The starting design is a 64-residue minibinder whose two helices lie along a largely helical surface of EspA, a Burkholderia secretion protein.

Target sequence: MTTITHNPVQFQMSQSVSGSEAGGHNVKNSHPIGDSIAMMLVIMDLLSRQTSAKLDDMQKKSNISRDAQDMANKVEASLAKLIKAEDKTTLDDSVIQYLRENNILVNDKTIDEFLADKEGGKLDKADLMSVKAALESVAGRASDFVQQSQLKMQQLMQNYNTAVQMINSLQSMLAESTKGIASAIR

Starting design: MSFEEFRQMVLRHLQAALADLEKTLKGVKELNKREGSPNLAKIAEQIETQIKNVKIAIRRTKAM

Predicted complex (target, then binder):
Amino acid sequence: MTTITHNPVQFQMSQSVSGSEAGGHNVKNSHPIGDSIAMMLVIMDLLSRQTSAKLDDMQKKSNISRDAQDMANKVEASLAKLIKAEDKTTLDDSVIQYLRENNILVNDKTIDEFLADKEGGKLDKADLMSVKAALESVAGRASDFVQQSQLKMQQLMQNYNTAVQMINSLQSMLAESTKGIASAIR
Amino acid sequence: MSFEEFRQMVLRHLQAALADLEKTLKGVKELNKREGSPNLAKIAEQIETQIKNVKIAIRRTKAM
Repeated sequence: MTTITHNPVQFQMSQSVSGSEAGGHNVKNSHPIGDSIAMMLVIMDLLSRQTSAKLDDMQKKSNISRDAQDMANKVEASLAKLIKAEDKTTLDDSVIQYLRENNILVNDKTIDEFLADKEGGKLDKADLMSVKAALESVAGRASDFVQQSQLKMQQLMQNYNTAVQMINSLQSMLAESTKGIASAIR
Repeated sequence: MSFEEFRQMVLRHLQAALADLEKTLKGVKELNKREGSPNLAKIAEQIETQIKNVKIAIRRTKAM
């Protein structure tokens, strides 16, 4: 159905098959083969678009995983500075900005809400661990998405390979059909 | 549509598919530099095979 409006070769081949007079058996066989090739080309285009979109999503999530882990590492560096139980320090502005821009919740609060009850923006060890855990959770979920998406990519590539193999087979059948016409005429 | 028009249409689509596959292969390899995934490496090998097969289809279309 969808190939009729955008694939004039398939539409023309279907018309010719119903007419059936344009050169006997070889023309008839060529029209169904041509329609099949046109259908496989449409399928390949759809799969190519799905593959490109999935790859773009995977790249974005891979970047998120790296960036969130980099921020978690900055928090770990701040944690390493706390020696005594009462020690506190502030978060790097880059970490705060990252949490804010990406709407990352710490203990179910926005970073601004989380910091609002911390005198002078000073965080103890437990507070920093909470921030690190939030960032590591974001990184882990993004990494899981990339891993899960690899299975979908394998499925898309298998379907693509099948379509390409069918086109090659159909082209061989078409060549055999046209070769038969030439042999019969000579 | 004439047979020559059909052949040119098939050629255009296969050449566009080849370009798309080459771009996708580059993107998968780039992603895998960071991920280090055997699964992404396998996907890249599958794409390389698809490129070879599309090139065969292109050659056959030109020879029709």

The binder's first helix runs along the target from G34 to R66, while its second follows the target from Q150 to L174. All the structures and binding outcomes here come from computation, and none has been measured.

Q: Is L31M predicted to improve binding, or is it a liability?

A: It's a large liability. The binder's L31, in the first helix, rests against the target's M58 and Q59. With methionine, no reliable pose emerges. Branched leucine may fit better than a flexible chain, but there are no new contacts to confirm this. The starting design remains the working design.

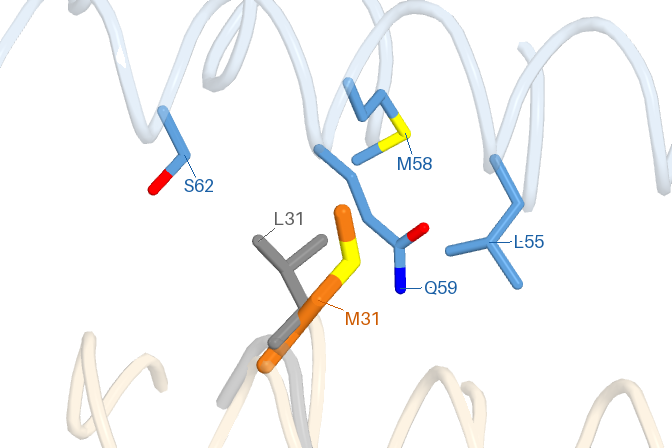
L31M laid onto the earlier pose, with the old side chain gray, the new one orange and the target's L55, M58, Q59 and S62 blue. In every panel, a dashed line is a polar contact in that particular model; only those that persist from model to model count as bonds in the text.

Q: Compare the T24L candidate with the working design: which is expected to bind more tightly?

A: The candidate. Threonine, midway along the first helix, only grazes the target's T51 and L55, whereas leucine packs against both and reaches M157. It probably fills space that threonine leaves open. T24L is carried forward.

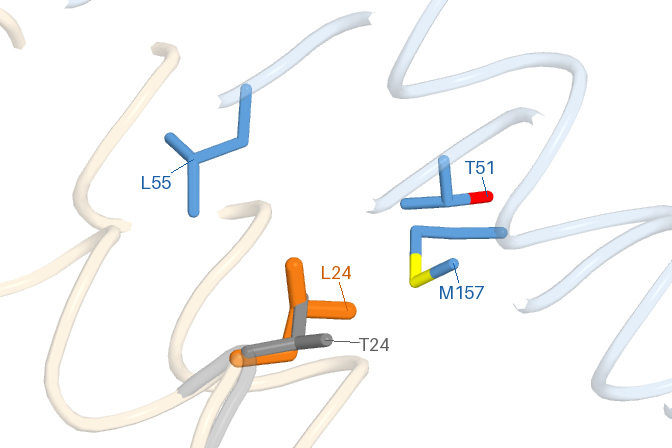
T24L beside the target's T51, L55 and M157.

Q: With L24Q, A41E and Q50V, does the modelled binder hold on as well as before?

A: Yes, and far better. Q24 gives up leucine's packing on the target's L55 and M157, keeps T51, and hydrogen-bonds to S48 and S52. Its amide plausibly suits these small polar residues. In the second helix, V50 loses glutamine's bond to the target's M157 backbone but still lies against Y160 and N161, while binder position 41 makes no lasting contact either way. The binder's M9 also gains the target's L41, and its L14 and A17 gain M44. No single replacement can take the credit, and all three enter the working design.

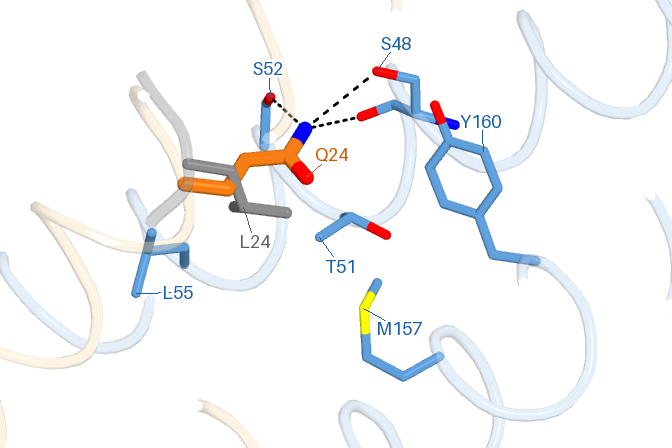
L24Q among the target's S48, T51, S52, L55 and M157.

Q: Is it true that L14M, E35D and I43F would leave predicted binding unaffected?

A: No, it would drop sharply. The binder's M14 keeps the target's M44 but loses L41. The shorter D35 loses glutamate's hydrogen bond to the target's S62 and its packing on V146. F43 trades the target's Q150 and Q154 for M157, keeping M153. The binder's R34 also loses its bond to S62, so a loosened first helix may be responsible. The working design stays.

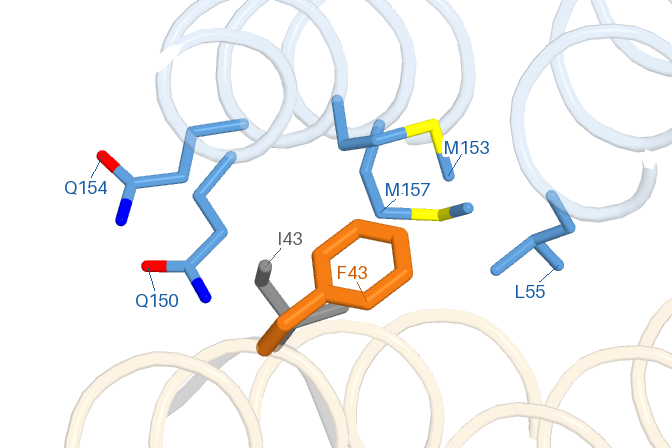
I43F near the target's Q150, M153, Q154 and M157.

Q: Do D20E, R34I and I43F help predicted binding, or hurt it?

A: They hurt it badly. The binder's D20 normally hydrogen-bonds to the target's S48, R34 bonds to S62 and N63, and I43 packs against Q150, M153 and Q154. The candidate has no dependable pose, leaving the cause unresolved, and is dropped.

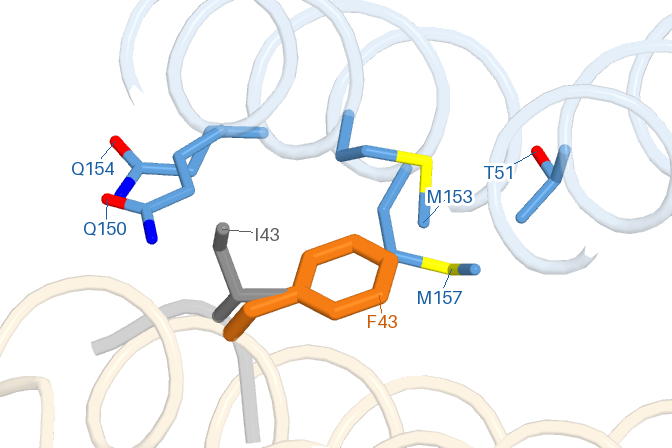
I43F with the target's Q150, M153, Q154 and M157.

Q: Which should bind more tightly in the model, the working design or a candidate with F3I, H13L and I43Y?

A: Neither; they look equivalent. Binder position 3 stays out of steady contact, and L13 covers the target's L41 as histidine does. Y43 exchanges the target's Q150 for M157, so an aromatic ring can apparently fit here. New contacts from the binder's L21 and Q24 may offset lost packing on the target's L41 and M44. Nothing is carried forward.

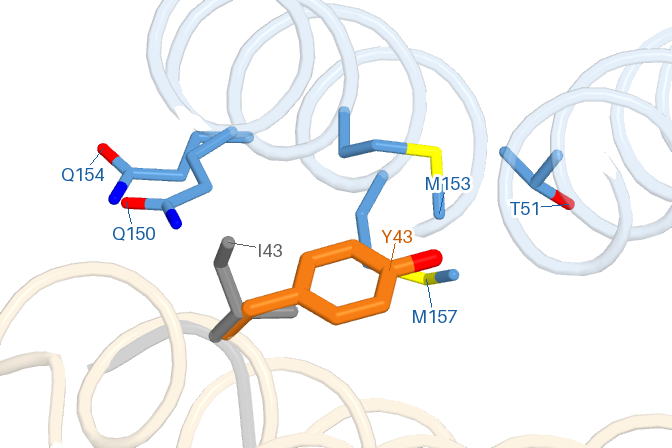
I43Y beside the target's Q150, M153, Q154 and M157.

Q: Is a candidate with A17V, V28R and L40I expected to keep its hold?

A: No, it holds on far less well. In the working design, binder residues A17, V28 and L40 meet the target's M44, L55 and Q150, respectively. A long, charged arginine may suit the nonpolar L55 poorly, but without a trustworthy pose that is conjecture. The candidate is set aside.

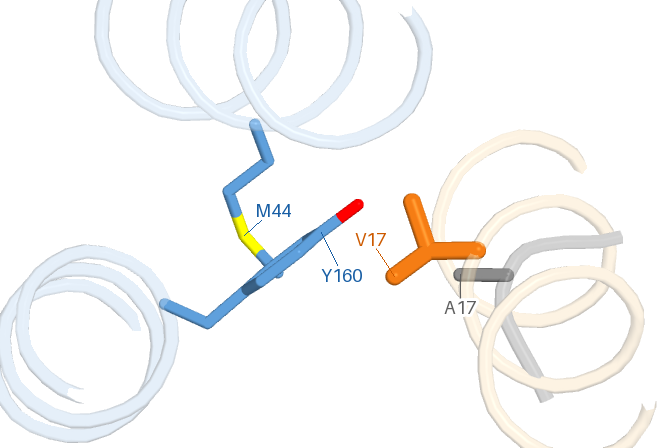
A17V next to the target's M44 and Y160.

Q: Would D20S, L40Q and V54I leave computed binding unchanged?

A: No, it would fall steeply. The binder adopts a different pose, with S20 bonding to the target's N168 instead of S48, and I54 lying against Y160 instead of V164. Q40 loses leucine's contact with the target's Q150. The original side chains may together keep the helices in register, and they are retained.

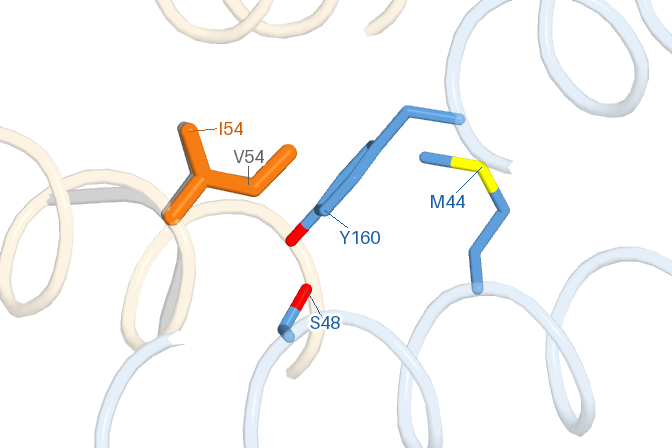
V54I near the target's M44, S48 and Y160, with the old binder laid onto the new pose.

Q: Is Q24R a predicted improvement or a liability?

A: A large liability. Arginine still packs on the target's T51 and bonds to S52, but loses glutamine's hydrogen bonds to the side chain and backbone of S48. Glutamine can both donate and accept such bonds, whereas arginine's longer, charged side chain only donates and probably fits poorly. Q24 stays.

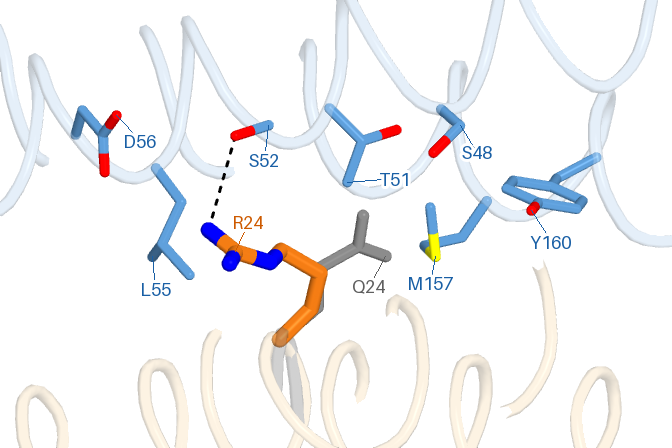
Q24R among the target's S48, T51, S52 and L55.

Q: Compare a candidate carrying E35K, L40G and A57I with the working design: which is predicted to bind more tightly?

A: The working design, by far, so it is kept. K35 reverses the charge and loses the target's S62 and V146, while G40 hardly reaches Q150. I57 packs against the target's V164, I167 and N168, replacing alanine's backbone bonds to N168 and Q171. The pose shifts, and the first helix loses packing on the target's L41 and M44, possibly because the added bulk displaces it.

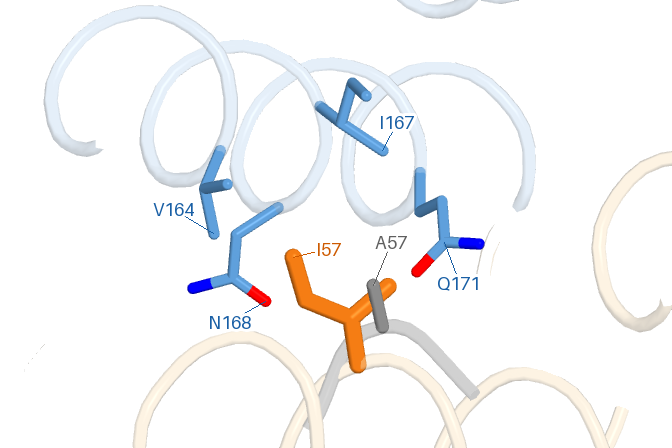
A57I against the target's V164, I167, N168 and Q171.

Q: Does the I43T candidate hold on as well as before in the prediction?

A: Yes, about as well. The smaller threonine keeps the target's M153 but gives up Q150 and Q154. The binder's neighbouring N39 and Q46 make new contacts with Q154, which may compensate. The working design keeps I43.

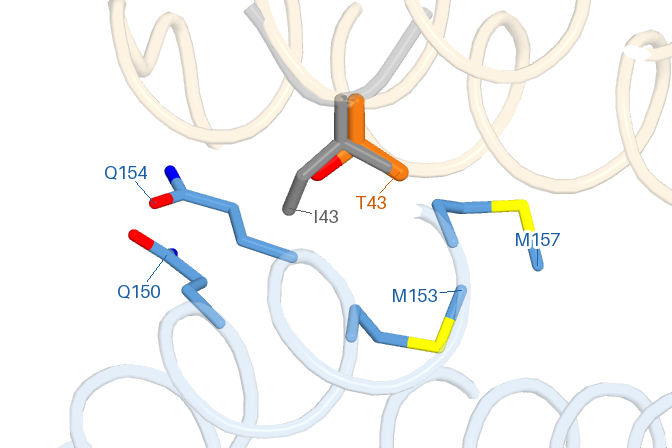
I43T beside the target's Q150, M153 and Q154.

Q: Is it true that R34L, A57S and R60E would leave expected binding unaffected?

A: Yes, essentially. The binder's L34 loses arginine's bonds to the target's S62 and N63, but packs against R66 without the like-charge repulsion. S57 still bonds to the target's N168 and Q171, while E60 loses arginine's bonds to N168 and S172. Charge relief may balance these losses, or the bonds may contribute little. None of the replacements is adopted.

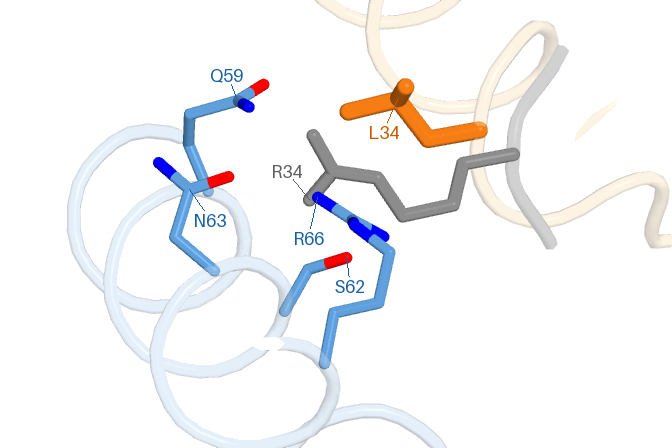
R34L near the target's S62, N63 and R66.

Q: Do S2T, F6L and A17V improve modelled binding, or weaken it?

A: Neither; they're neutral. Binder position 2 only brushes the target either way. L6 loses most of phenylalanine's packing on the target's G34 and I37, while V17 keeps M44 and adds Y160, perhaps in compensation. A17V is tolerated here, which suggests that its earlier partners, V28R and L40I, contributed to that loss. The working design is unchanged.

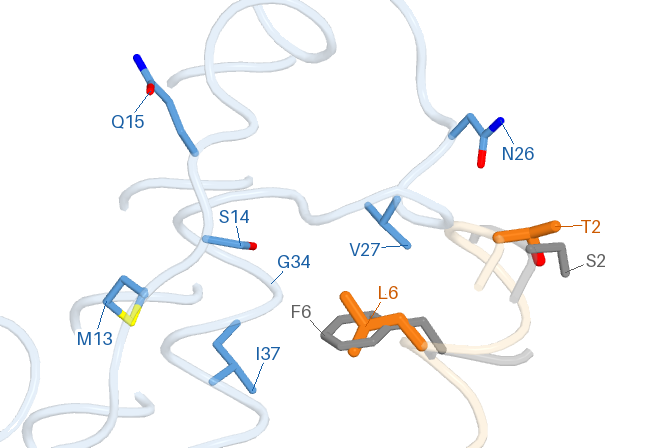
F6L and S2T with the target's Q15, G34 and I37.

Q: Which is computed to bind more tightly, the I43M candidate or the working design?

A: The working design, which stays. Methionine keeps the target's Q150 and M153 but loses Q154, and the binder's I56 comes off N168. I43T gives up these contacts too without a penalty, so they don't explain the drop alone. The neighbouring gains seen with threonine are absent, which may matter.

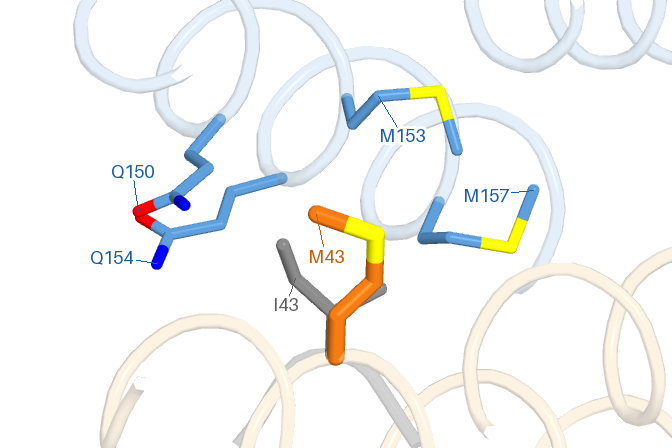
I43M beside the target's Q150, M153 and Q154.

Q: With F6I, G27Y and I43V, is the predicted hold as good as before?

A: No, it is far weaker. Binder positions 6 and 43 both get smaller side chains, while a large ring replaces G27, which sits just within reach of the target's L55. Tyrosine might crowd that spot, but the pose is too uncertain to tell. The candidate is dropped.

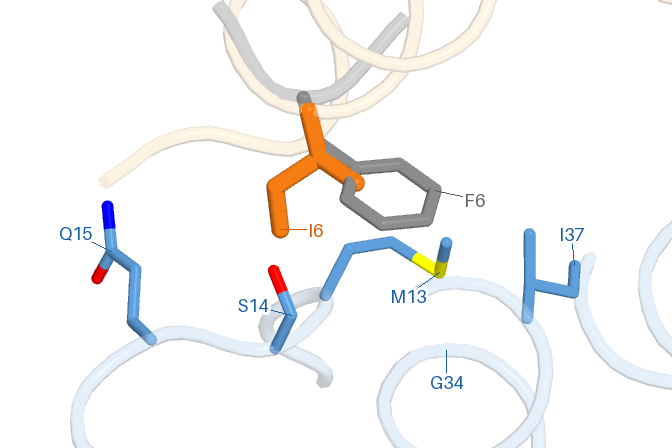
F6I laid onto the earlier pose, near the target's G34 and I37.

Q: Would L14M, S37Q and A57H leave predicted binding where it is?

A: No, it would drop greatly. M14 keeps the target's M44 but exchanges L41 for I167. In the binder's connecting loop, Q37 preserves serine's bond to the target's Q150. H57 packs against the target's I167 and bonds to Q171, but loses the bond to N168. The binder's M9 and V10 also leave L41, suggesting that the first helix is unseated. These replacements are not kept.

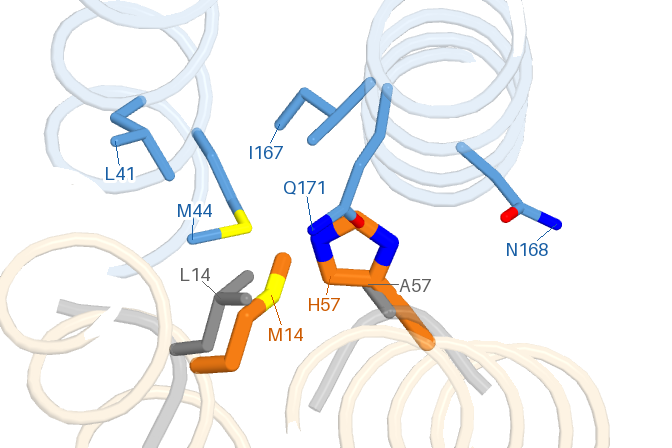
A57H and L14M with the target's L41, M44, I167, N168 and Q171.

The best design overall carries T24Q (by way of leucine), A41E and Q50V. It is predicted to bind far better than the start, with a confidently modelled interface.

Final design: MSFEEFRQMVLRHLQAALADLEKQLKGVKELNKREGSPNLEKIAEQIETVIKNVKIAIRRTKAM

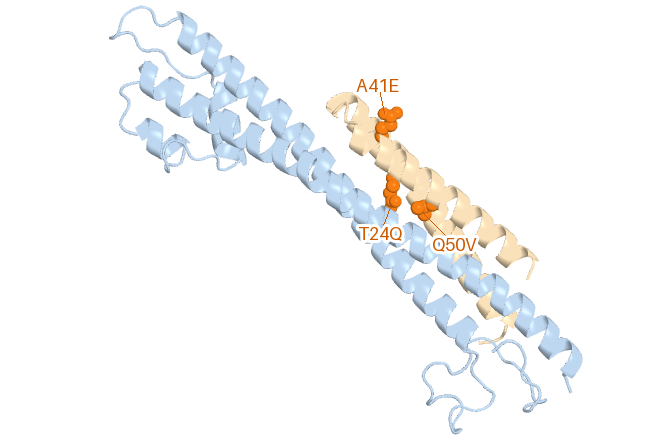
The final complex, with the target pale blue, the binder pale orange and side chains that differ from the start as orange spheres.

Against this target, the predictions favor a first helix that matches alternating nonpolar and polar patches. Binder residues M9, V10, L14 and a small residue at 17 cover the target's L41 and M44, while V28 and L31 cover L55 and M58. Between them, D20 and Q24 hydrogen-bond to the target's S48 and S52, and farther along E35 reaches S62. On the second helix, they favor compact nonpolar residues at 40, 47, 50 and 54, facing the target from Q150 to V164, and alanine or serine at 57. Binder positions 13, 34 and 60 appear more forgiving, and 43 accepts isoleucine, threonine or tyrosine.

The clearest replacements to avoid are Q24R and L31M, followed by I43M. Changing D20, E35 or L40, putting methionine at 14, or adding bulk at 27, 28 or 57 also accompanies large predicted losses, though only in combinations, so the individual effects remain uncertain.